# Learning what a copper chaperone wants from a minibinder

Target, the copper chaperone PCu(A)C from Alphaproteobacteria: MVSWFRRPKEAPPSTPAAVHGSLEMHKPWARSSSHRLPANVAGAFLLITNKGSADDRLVAASSPLAERVELHGIKVVGPDIDMRPLANGVVIQAGHTATLKPRGYHLLLQGVKAPLAKGSTLPVTLTFEKAGAVAVEFAVEEPGPIGEAILHEEHHRG

Starting design, an 81-residue minibinder: QDEWEDIARILSAPGGPERVSKKDLIAAYREVDRRLEEAERRSPSGSSRRVRLLERILDSLADMLWAYYAAEREEEEEEQQ

The two are predicted to dock like this:
Amino acid sequence: MVSWFRRPKEAPPSTPAAVHGSLEMHKPWARSSSHRLPANVAGAFLLITNKGSADDRLVAASSPLAERVELHGIKVVGPDIDMRPLANGVVIQAGHTATLKPRGYHLLLQGVKAPLAKGSTLPVTLTFEKAGAVAVEFAVEEPGPIGEAILHEEHHRG
Amino acid sequence: QDEWEDIARILSAPGGPERVSKKDLIAAYREVDRRLEEAERRSPSGSSRRVRLLERILDSLADMLWAYYAAEREEEEEEQQ
């Protein structure tokens, strides 16, 4: 018997893209900078869930497609924004999820030889203080003219 | 003047992000961040179309900020050679 009511009500819960020890890597994605800066620059983002009983720390990252990968952060601090490499890495608290996203902590790829193509994957090795190194494939998204999308959706006219 | 027009103008300016001052880019980022927080409070599920739009805008502003910082770092390294 074929059930025509069998449809997903929602996307499944996040399935980890990689599991390493007690750490789960969820929703890894990346994109090149969306603007015309002469930048061999890209960002990479994910959720890292620690199912273990002890904290761990993301201390380094690398990719064969970039000269350097930095752990980097953007934070609003009063009237200012603090932007810098994270010399002490990113803590992944036991039982918690650390979020890497463009507007927060993220991986900043520099010296990328060619623009990242949407639909391809970006290999990144993440190095954790306790769990060690793990290879993660990041899904590449295309940077688009976000300003045009904003204008179109808001139906604005000056 | 609509704040959306100001932010969209920054993101869509001819010549791209090279024409936007760091100060203006930071101001735009802070404004969108504040609006996203407000929109999230009004839609705790975070699934509203407005929340998703604001997240995309903020992420695009973040892209401009990291590219700006990467360029500044390259200039500093060249000066130290």
């Amino acid at each position: 018997m074929v059930s025509w009511f069998r449809r997903p009500k929602e996307a499944p819960p996040s399935t980890p893209a990689a599991v390493h020890g007690s750490l789960e890597m969820h929703k890894p994605w990346a994109r090149s900078s969306s603007h015309r800066l002469p930048a061999n620059v890209a960002g990479a983002f994910l959720l890292i869930t620690n199912k273990g009983s002890a904290d761990d720390r993301l201390v380094a990252a690398s990719s064969p497609l970039a000269e350097r990968v930095e752990l980097h952060g953007i934070k609003v601090v009063g009237p200012d924004i603090d932007m810098r490499p994270l010399a002490n890495g990113v803590v992944i608290q036991a039982g918690h999820t650390a979020t890497l996203k463009p507007r927060g902590y993220h991986l900043l790829l520099q010296g990328v030889k060619a623009p990242l193509a949407k639909g391809s994957t970006l290999p990144v090795t993440l190095t954790f203080e306790k769990a060690g190194a793990v290879a993660v494939e990041f899904a590449v998204e295309e940077p688009g003219p976000i300003g045009e999308a904003i204008l179109h959706e808001e139906h604005h006219r000056g | 003047q609509d704040e959306w027009e100001d932010i969209a103008r920054i993101l869509s300016a001819p010549g791209g992000p090279e024409r936007v001052s760091k100060k203006d880019l930071i101001a735009a980022y802070r404004e969108v961040d504040r609006r996203l927080e407000e929109a999230e409070r009004r839609s705790p599920s975070g699934s509203s179309r407005r929340v998703r739009l604001l997240e995309r805008i903020l992420d695009s502003l973040a892209d401009m900020l990291w590219a700006y910082y990467a360029a500044e770092r390259e200039e500093e390294e060249e000066e130290q050679q």

Proteins of this family carry copper in the bacterial periplasm. The site has two parts. One is a face of strands and loops where hydrophobic residues (V41, F45, I74, I81, M83, L108) lie among charged ones (R31, R68, E70, R103). The other is a C-terminal helix offering I146 and I150 beside the acidic E153 and E154. The starting binder covers the strands mainly with its helices 2 and 3, and its helix 1 lies near the C-terminal helix.

All structures and outcomes here come from computation; none has been measured. Each design below applies its replacements to the reference, the best design so far, and becomes the new reference only if it is predicted to be better.

## 1. I57L and A62E

Both replacements sit on binder helix 3. Predicted affinity increases, and the design becomes the reference, carrying L57 and E62 forward. L57 keeps the contact that I57 makes with the target's I150. The larger change is at position 62, where A62 only touches the target's P102. E62 instead forms a salt bridge with the target's R31, lies against I74 and hydrogen-bonds to the backbone of R103. A negative charge facing a basic patch probably helps, though the two replacements are not tested apart.

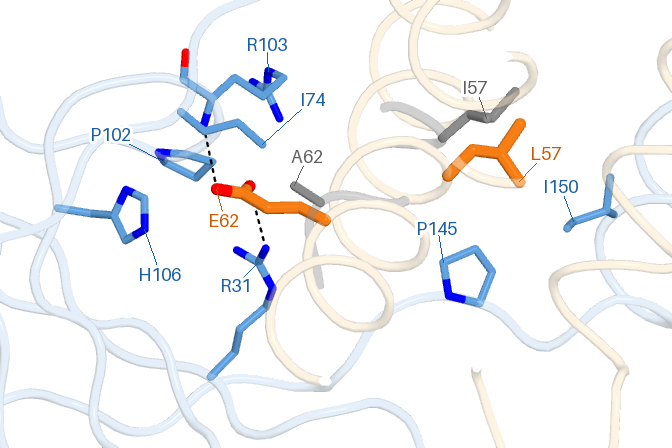
Close-up of I57L and A62E, with the old side chains gray, the new ones orange and the target's residues, including R31, I74, R103 and I150, blue. These views use one predicted model apiece and draw its polar contacts as dashes; a bond that most other predictions lack is treated as absent in the text.

## 2. Y29I and D59E

Y29 is on binder helix 2 and D59 on helix 3. This design is far less likely to bind, by the model, and the reference stands. In the reference, Y29 covers the target's I74, V76 and I81, while D59 makes salt bridges with R31 and R103. With both replaced, the model finds no reliable placement for the binder. I29 is still hydrophobic but lacks the broad aromatic ring, and E59 keeps the charge on a longer side chain. Either could be at fault.

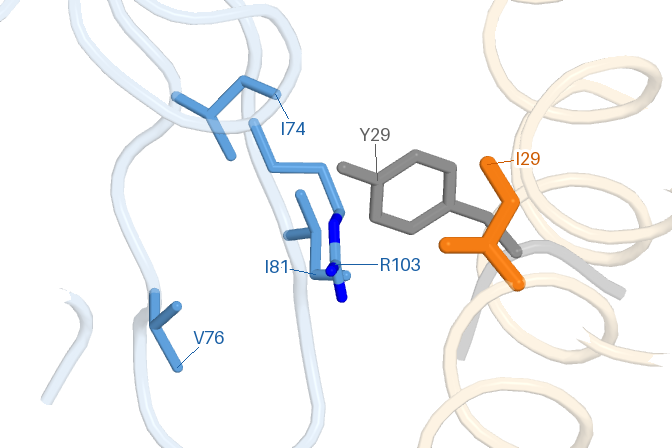
Close-up of Y29I, with the target's I74, V76, I81 and R103.

## 3. S47R and S60E

S47 is in a binder loop and S60 is on helix 3. The pair is expected to reduce affinity greatly, so neither is kept. Position 47 has no lasting contact with the target before or after. S60, by contrast, hydrogen-bonds to the backbone of the target's P145. E60 loses that bond and only grazes I146 and G147, and L57 nearby lets go of I150. A bulkier, charged side chain probably suits this close-fitting spot poorly.

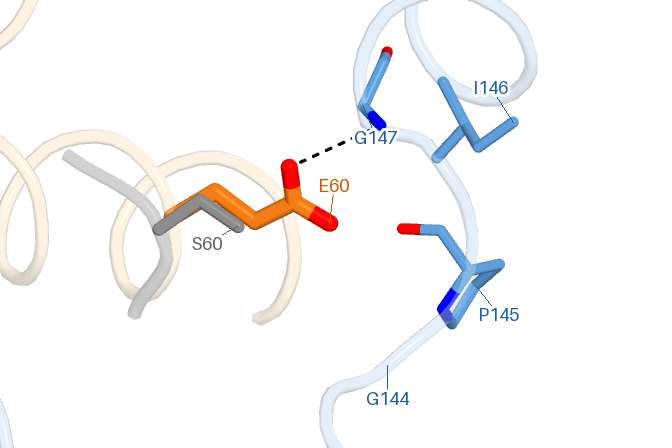
Close-up of S60E, with the target's G144, P145, I146 and G147.

## 4. R30Q and W66Q

R30 is on binder helix 2 and W66 on helix 3. Predicted affinity decreases sharply, and the reference is unchanged. R30 lies over the target's V76 and P79 and hydrogen-bonds to the backbone of G78. W66 spreads across V41, A42, G43, F45, H106 and L108, with a hydrogen bond to H106. The model has no dependable pose once both are glutamine. Glutamine is smaller than tryptophan and has no aromatic ring, so a poorly filled hydrophobic surface is a likely factor, but the loss of R30's charge may also matter.

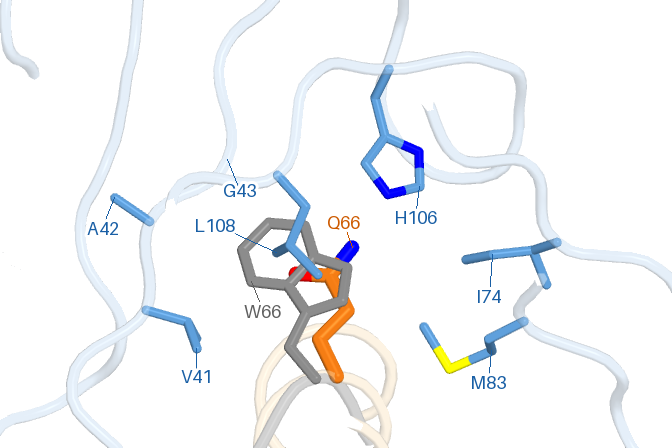
Close-up of W66Q, with target residues including V41, A42, G43, M83, H106 and L108.

## 5. Y29M and E77D

The replacements are on binder helices 2 and 3. The design is less likely to bind, by the model, a clear drop but not a collapse, and the reference stays. D77 preserves the salt bridge that E77 makes with the target's R68. M29 keeps only I81 of the three residues Y29 covers, losing I74 and V76. Since the contact at position 77 survives, the narrower, non-aromatic methionine is the likelier cause. Elsewhere, R56 gains a salt bridge with the target's E153, while A8, R30 and D59 each lose a contact.

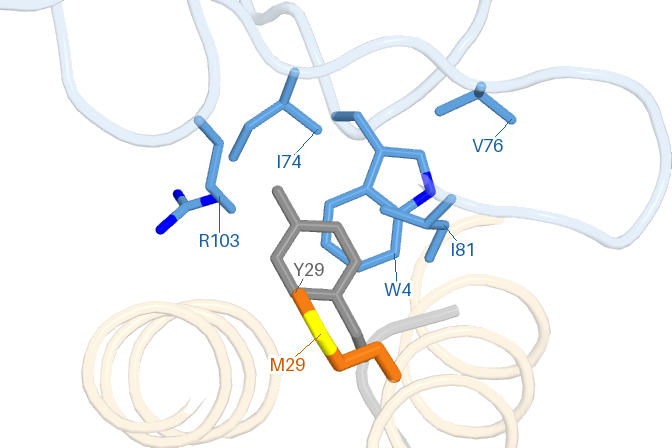
Close-up of Y29M, with the target's W4, I74, V76, I81 and R103.

## 6. E55D and D59A

Both positions are on binder helix 3. This pair is expected to reduce affinity greatly and is dropped. E55 only grazes the target's R103 in the reference, whereas D59 makes salt bridges with R31 and R103. The replaced design has no trustworthy pose to inspect. D55 keeps its negative charge and A59 does not, so the lost charge at 59 is the more plausible problem, though the pair leaves this unproven.

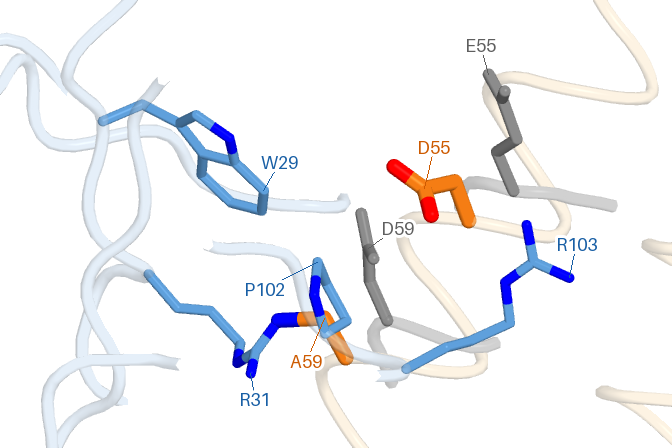
Close-up of D59A and E55D, with the target's W29, R31, P102 and R103.

## 7. Y29D, E62W and W66D

Y29 is on binder helix 2; E62 and W66 are on helix 3. Predicted affinity falls steeply, leaving the reference as it was. Two aromatic side chains that cover hydrophobic target residues become aspartates, and the acid that pairs with the target's R31 becomes a tryptophan. No confident arrangement of the complex results. Charge placed on hydrophobic surface, and removed from beside a basic residue, is a reasonable explanation, but the three effects cannot be separated.

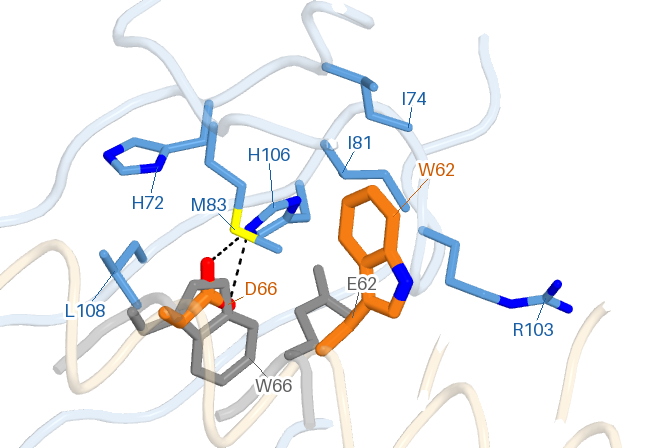
Close-up of W66D and E62W, with target residues including I74, M83, R103, H106 and L108.

## 8. Y29K and R73Q

Y29 is on binder helix 2, and R73 is towards the end of helix 3. By the model, this design is much less likely to bind, and it is set aside. R73 makes a salt bridge with the target's E70 while lying against R68, whose charge is the same as its own. Q73 cannot form that salt bridge, and K29 brings a positive charge to the patch of I74, V76 and I81. The modelled complex is too uncertain to show which loss matters more.

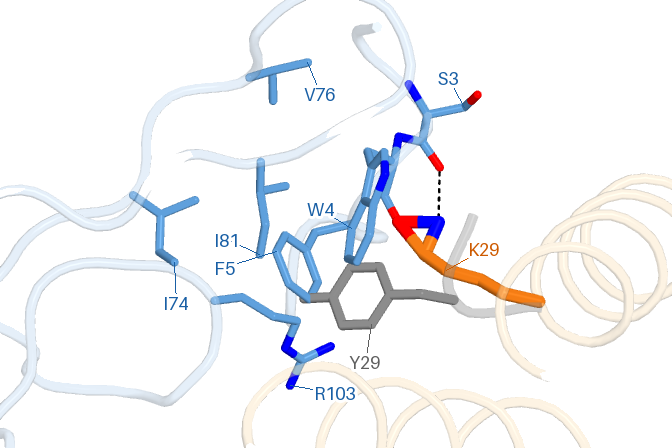
Close-up of Y29K, with target residues including I74, V76, I81 and R103.

## 9. L58I and L65E

These are two leucines on binder helix 3. Predicted affinity drops by a large margin, and the reference remains. L58 rests on the target's R103 and L65 on M83. I58 is a modest change of shape, while E65 puts a charge against a hydrophobic methionine. That makes E65 the stronger suspect, although the model gives no firm pose and the two are not separated.

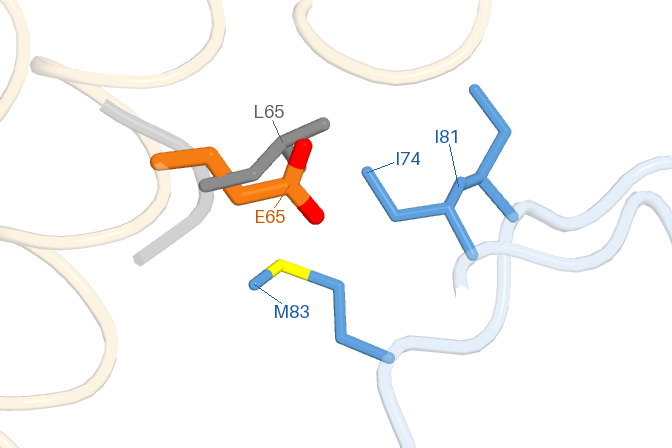
Close-up of L65E, with the target's I74, I81 and M83.

## 10. E5R, S47R and Y68Q

E5 is on binder helix 1, S47 in a loop and Y68 on helix 3. Predicted affinity increases, and R5, R47 and Q68 join the reference. None of the three positions has a steady contact with the target, before or after. The binder does settle into a somewhat shifted pose: W4 now reaches the target's E153, R35 forms a salt bridge with E153, and R30 bonds to the backbone of P79. Contacts from A8, I26 and L57 are lost in exchange. The contacts do not explain why these replacements bring about the shift.

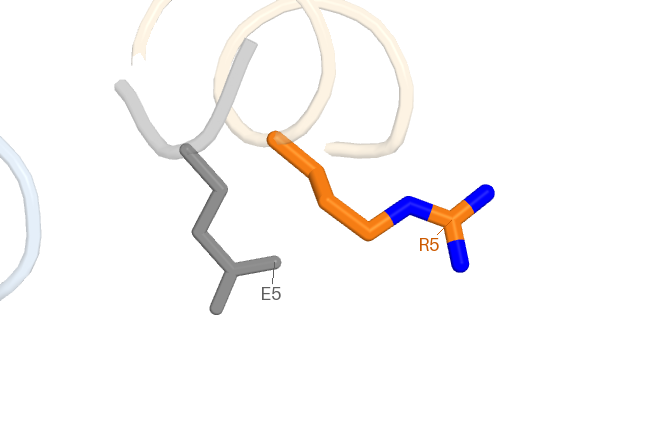
Close-up of E5R, with no target residue close enough to be drawn.

## 11. D59S and L65A

Both replacements are on binder helix 3. The design is expected to have greatly reduced affinity and is not kept. D59 pairs with the target's R31 and R103, and L65 covers M83. Serine is polar but uncharged, so it cannot form those salt bridges, and alanine offers less hydrophobic surface. The model again fails to place the binder reliably, and the blame may be shared.

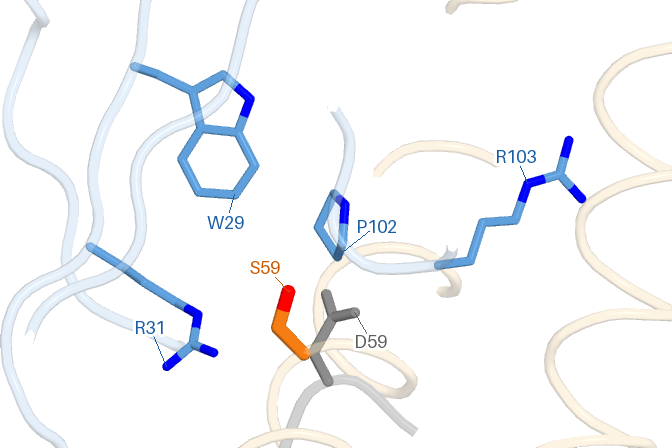
Close-up of D59S, with the target's W29, R31, P102 and R103.

## 12. R30M, D63E and R73I

R30 is on binder helix 2; D63 and R73 are on helix 3. Predicted affinity decreases greatly, and the reference holds. R30 hydrogen-bonds to the backbone of the target's G78 and P79, D63 makes a salt bridge with R31, and R73 makes one with E70. M30 and I73 remove two positive charges, while E63 keeps its negative one. Losing those charges probably weakens the polar rim, but no clear pose emerges to apportion the damage.

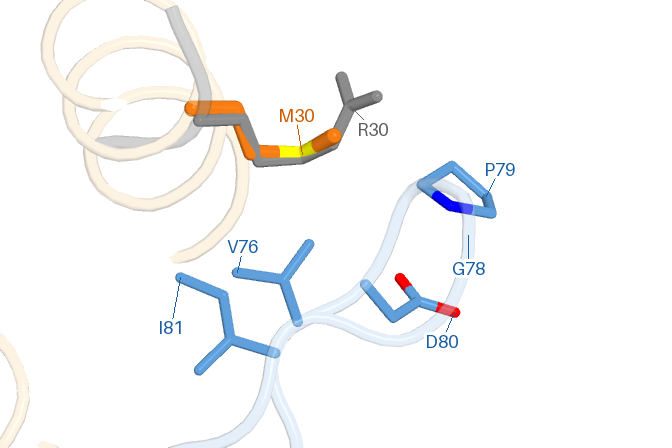
Close-up of R30M, with the target's V76, G78, P79, D80 and I81.

## 13. D2M and S12E

D2 is in the loop at the start of the binder, and S12 is on helix 1. Together they are expected to enhance affinity, and M2 and E12 enter the reference. Position 2 has no steady contact with the target in either version. S12 only grazes the target's I150, whereas E12 lies against it more fully. The longer side chain may explain that extra contact, but one added contact is thin evidence for the whole gain.

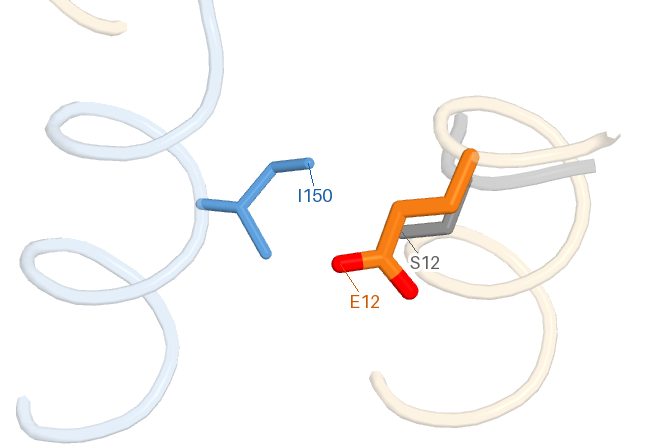
Close-up of S12E, with the target's I150.

## 14. R50Y, A67L and E77D

All three positions are on binder helix 3. The design is far less likely to bind, by the model, and the reference is retained. R50 makes a salt bridge with the target's E153, hydrogen-bonds to H156 and covers H152. A67 only skims A39 and V41, and E77 pairs with R68. Y50 has no positive charge to offer E153, and L67 needs more room than alanine. Either may contribute. D77 is a less likely cause, since it keeps its salt bridge in design 5, but the pose here is too unsure to decide.

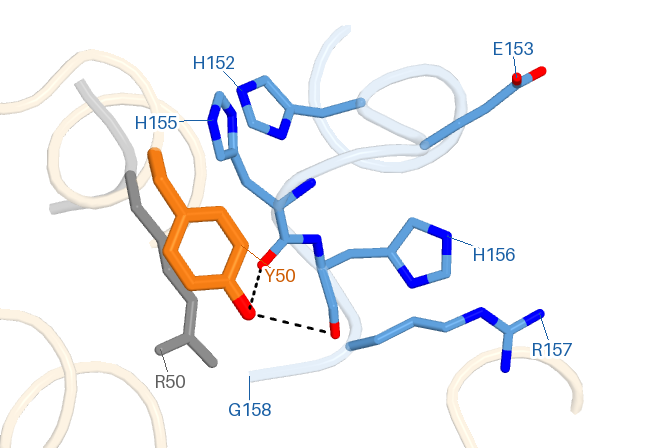
Close-up of R50Y, with target residues including H152, E153, H156 and G158.

## 15. W4E and E62P

W4 is on binder helix 1 and E62 on helix 3. The pair sharply lowers predicted affinity, and the reference stays in place. W4 covers the target's I150, E153 and E154. E4 keeps some contact but sets its negative charge close to that of E154. P62 still touches I74 and P102, yet loses the salt bridge with R31 and the hydrogen bond to the backbone of R103. Both changes put the wrong charge, or none, where the reference has a good match, so both are plausible causes.

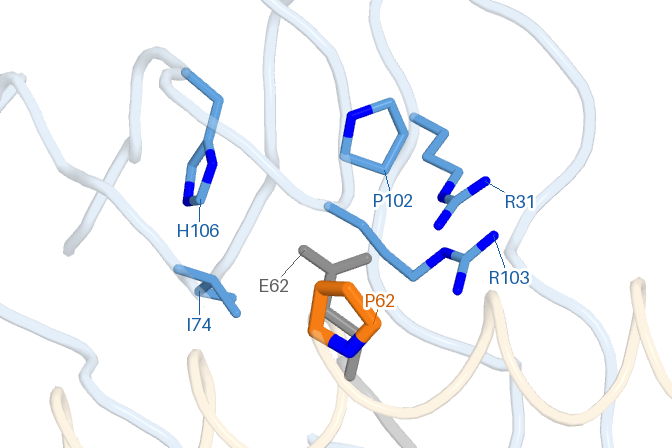
Close-up of E62P, with the target's R31, I74, P102, R103 and H106.

## 16. W4E and R73Q

These positions lie near opposite ends of the binder, on helices 1 and 3. Affinity is again predicted to fall greatly, and the reference is unchanged. E4 loses the cover over the target's I150 and is left with its charge near that of E154. Q73 has no steady contact, so the salt bridge with E70 is gone. R35 also loses its salt bridge with E153. Acid near acid probably hurts at position 4, with the loss at 73 a possible second cause.

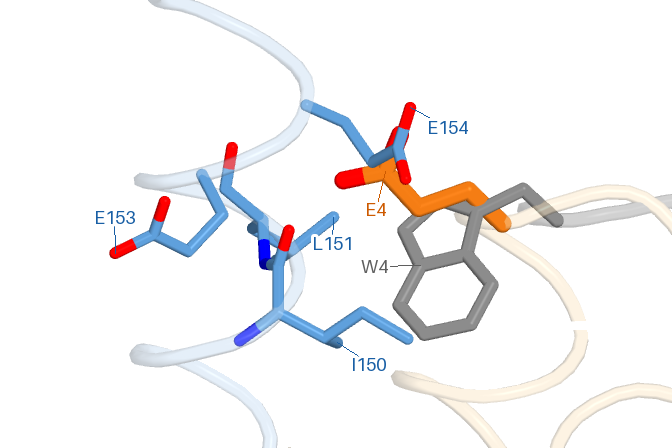
Close-up of W4E, with the target's I150, L151, E153 and E154.

## 17. E18Q and I26V

E18 is in a binder loop and I26 is on helix 2. Predicted affinity is essentially unchanged, so the reference is not replaced. Position 18 has no steady contact with the target in either version. V26 rests on the target's I81 just as I26 does. Valine is only slightly smaller and equally hydrophobic, which fits the flat result.

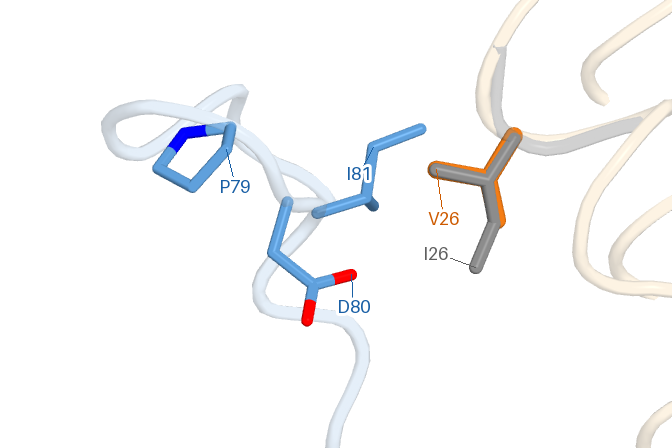
Close-up of I26V, with the target's P79, D80 and I81.

## 18. P17G and E18Q

These neighbours share the loop after binder helix 1. By the model, the design is about as likely to bind as the reference, which stays. P17 touches the target's L37 and G17 does not, while Q18 just brushes P38. S60 also loses a hydrogen bond to R36. These contacts at the edge of the site seem to contribute little.

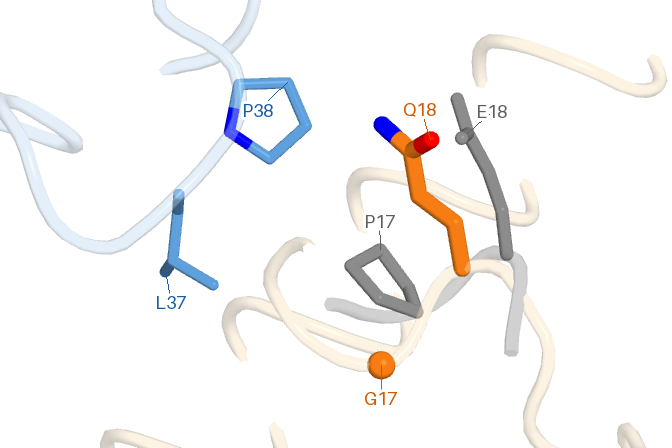
Close-up of P17G and E18Q, with the target's L37 and P38.

## 19. P17D and Y69W

P17 is in the loop and Y69 is on binder helix 3. No real change in affinity is predicted, and the reference stands. D17 gives up the contact with the target's L37. Y69 hydrogen-bonds to E70 and lies against H72, M83, P85 and L108; W69 loses the bond but still covers H72 and L108, and adds Q110. R73 gains a hydrogen bond to Q110, while W66 loses its bond to H106. One large aromatic side chain standing in for another probably explains the balance.

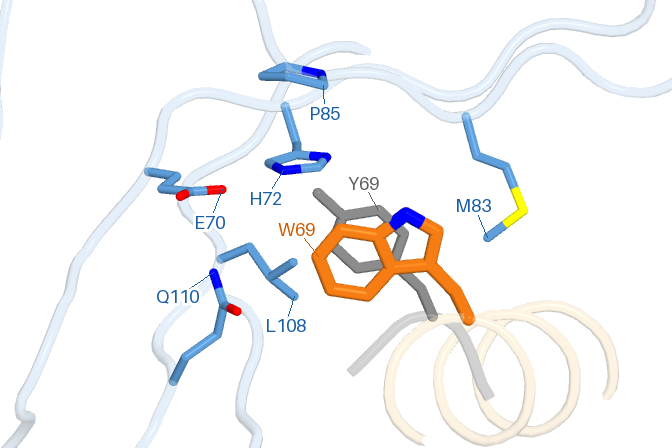
Close-up of Y69W, with the target's E70, H72, M83, P85, L108 and Q110.

## The final design

The best design overall is number 13, which combines I57L, A62E, E5R, S47R, Y68Q, D2M and S12E. Its predicted affinity is far better than that of the starting design, and the model is confident of its interface.

Final design: QMEWRDIARILEAPGGPERVSKKDLIAAYREVDRRLEEAERRSPSGRSRRVRLLERLLDSLEDMLWAQYAAEREEEEEEQQ

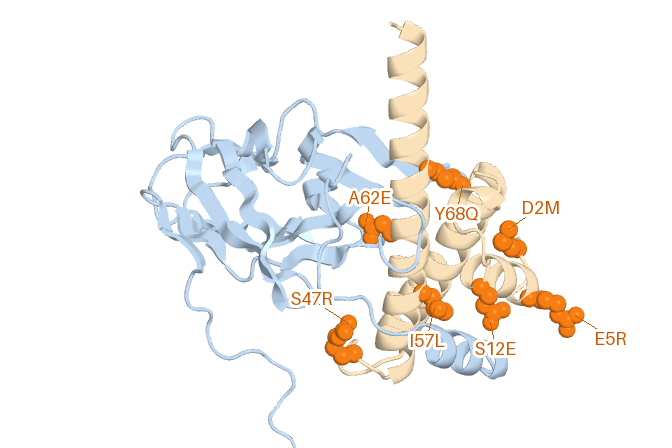
The whole final complex, with the target pale blue, the binder pale orange and the side chains that differ from the start shown as orange spheres.

## What this target wants from a binder

The predictions favor broad aromatic side chains over the hydrophobic strands. W66 covers the surface from V41 to L108, and Y29 covers I74, V76 and I81. No replacement tried at either position holds up, though each came with a partner. Position 69 accepts tyrosine or tryptophan. L65, against M83, seems to need a sizeable hydrophobic side chain, since the designs with glutamate or alanine there both fail.

Around that core, charge should oppose charge. The target's R31 and R103 favor acids at binder positions 59, 62 and 63. At 59 even glutamate appears in a failing design, so aspartate is the safer choice. E70 favors arginine at 73, E153 favors arginine at 50, and the backbone near G78 favors arginine at 30. These lessons rest on combined replacements and remain tentative.

At the C-terminal helix, W4 suits I150 and its acidic neighbours, while glutamate there fails in two different pairs. Position 60 favors a small serine: S60E fails beside S47R, yet S47R is later part of an improved design.

The predictions advise against charge on the hydrophobic patch, acid beside E154 and the loss of basic residues that face acids. Positions 17, 18 and 26 tolerate the replacements tried, so they offer freedom but little expected gain. Finally, E5R, S47R and Y68Q show that replacements away from the interface can accompany a predicted improvement that contacts alone do not explain.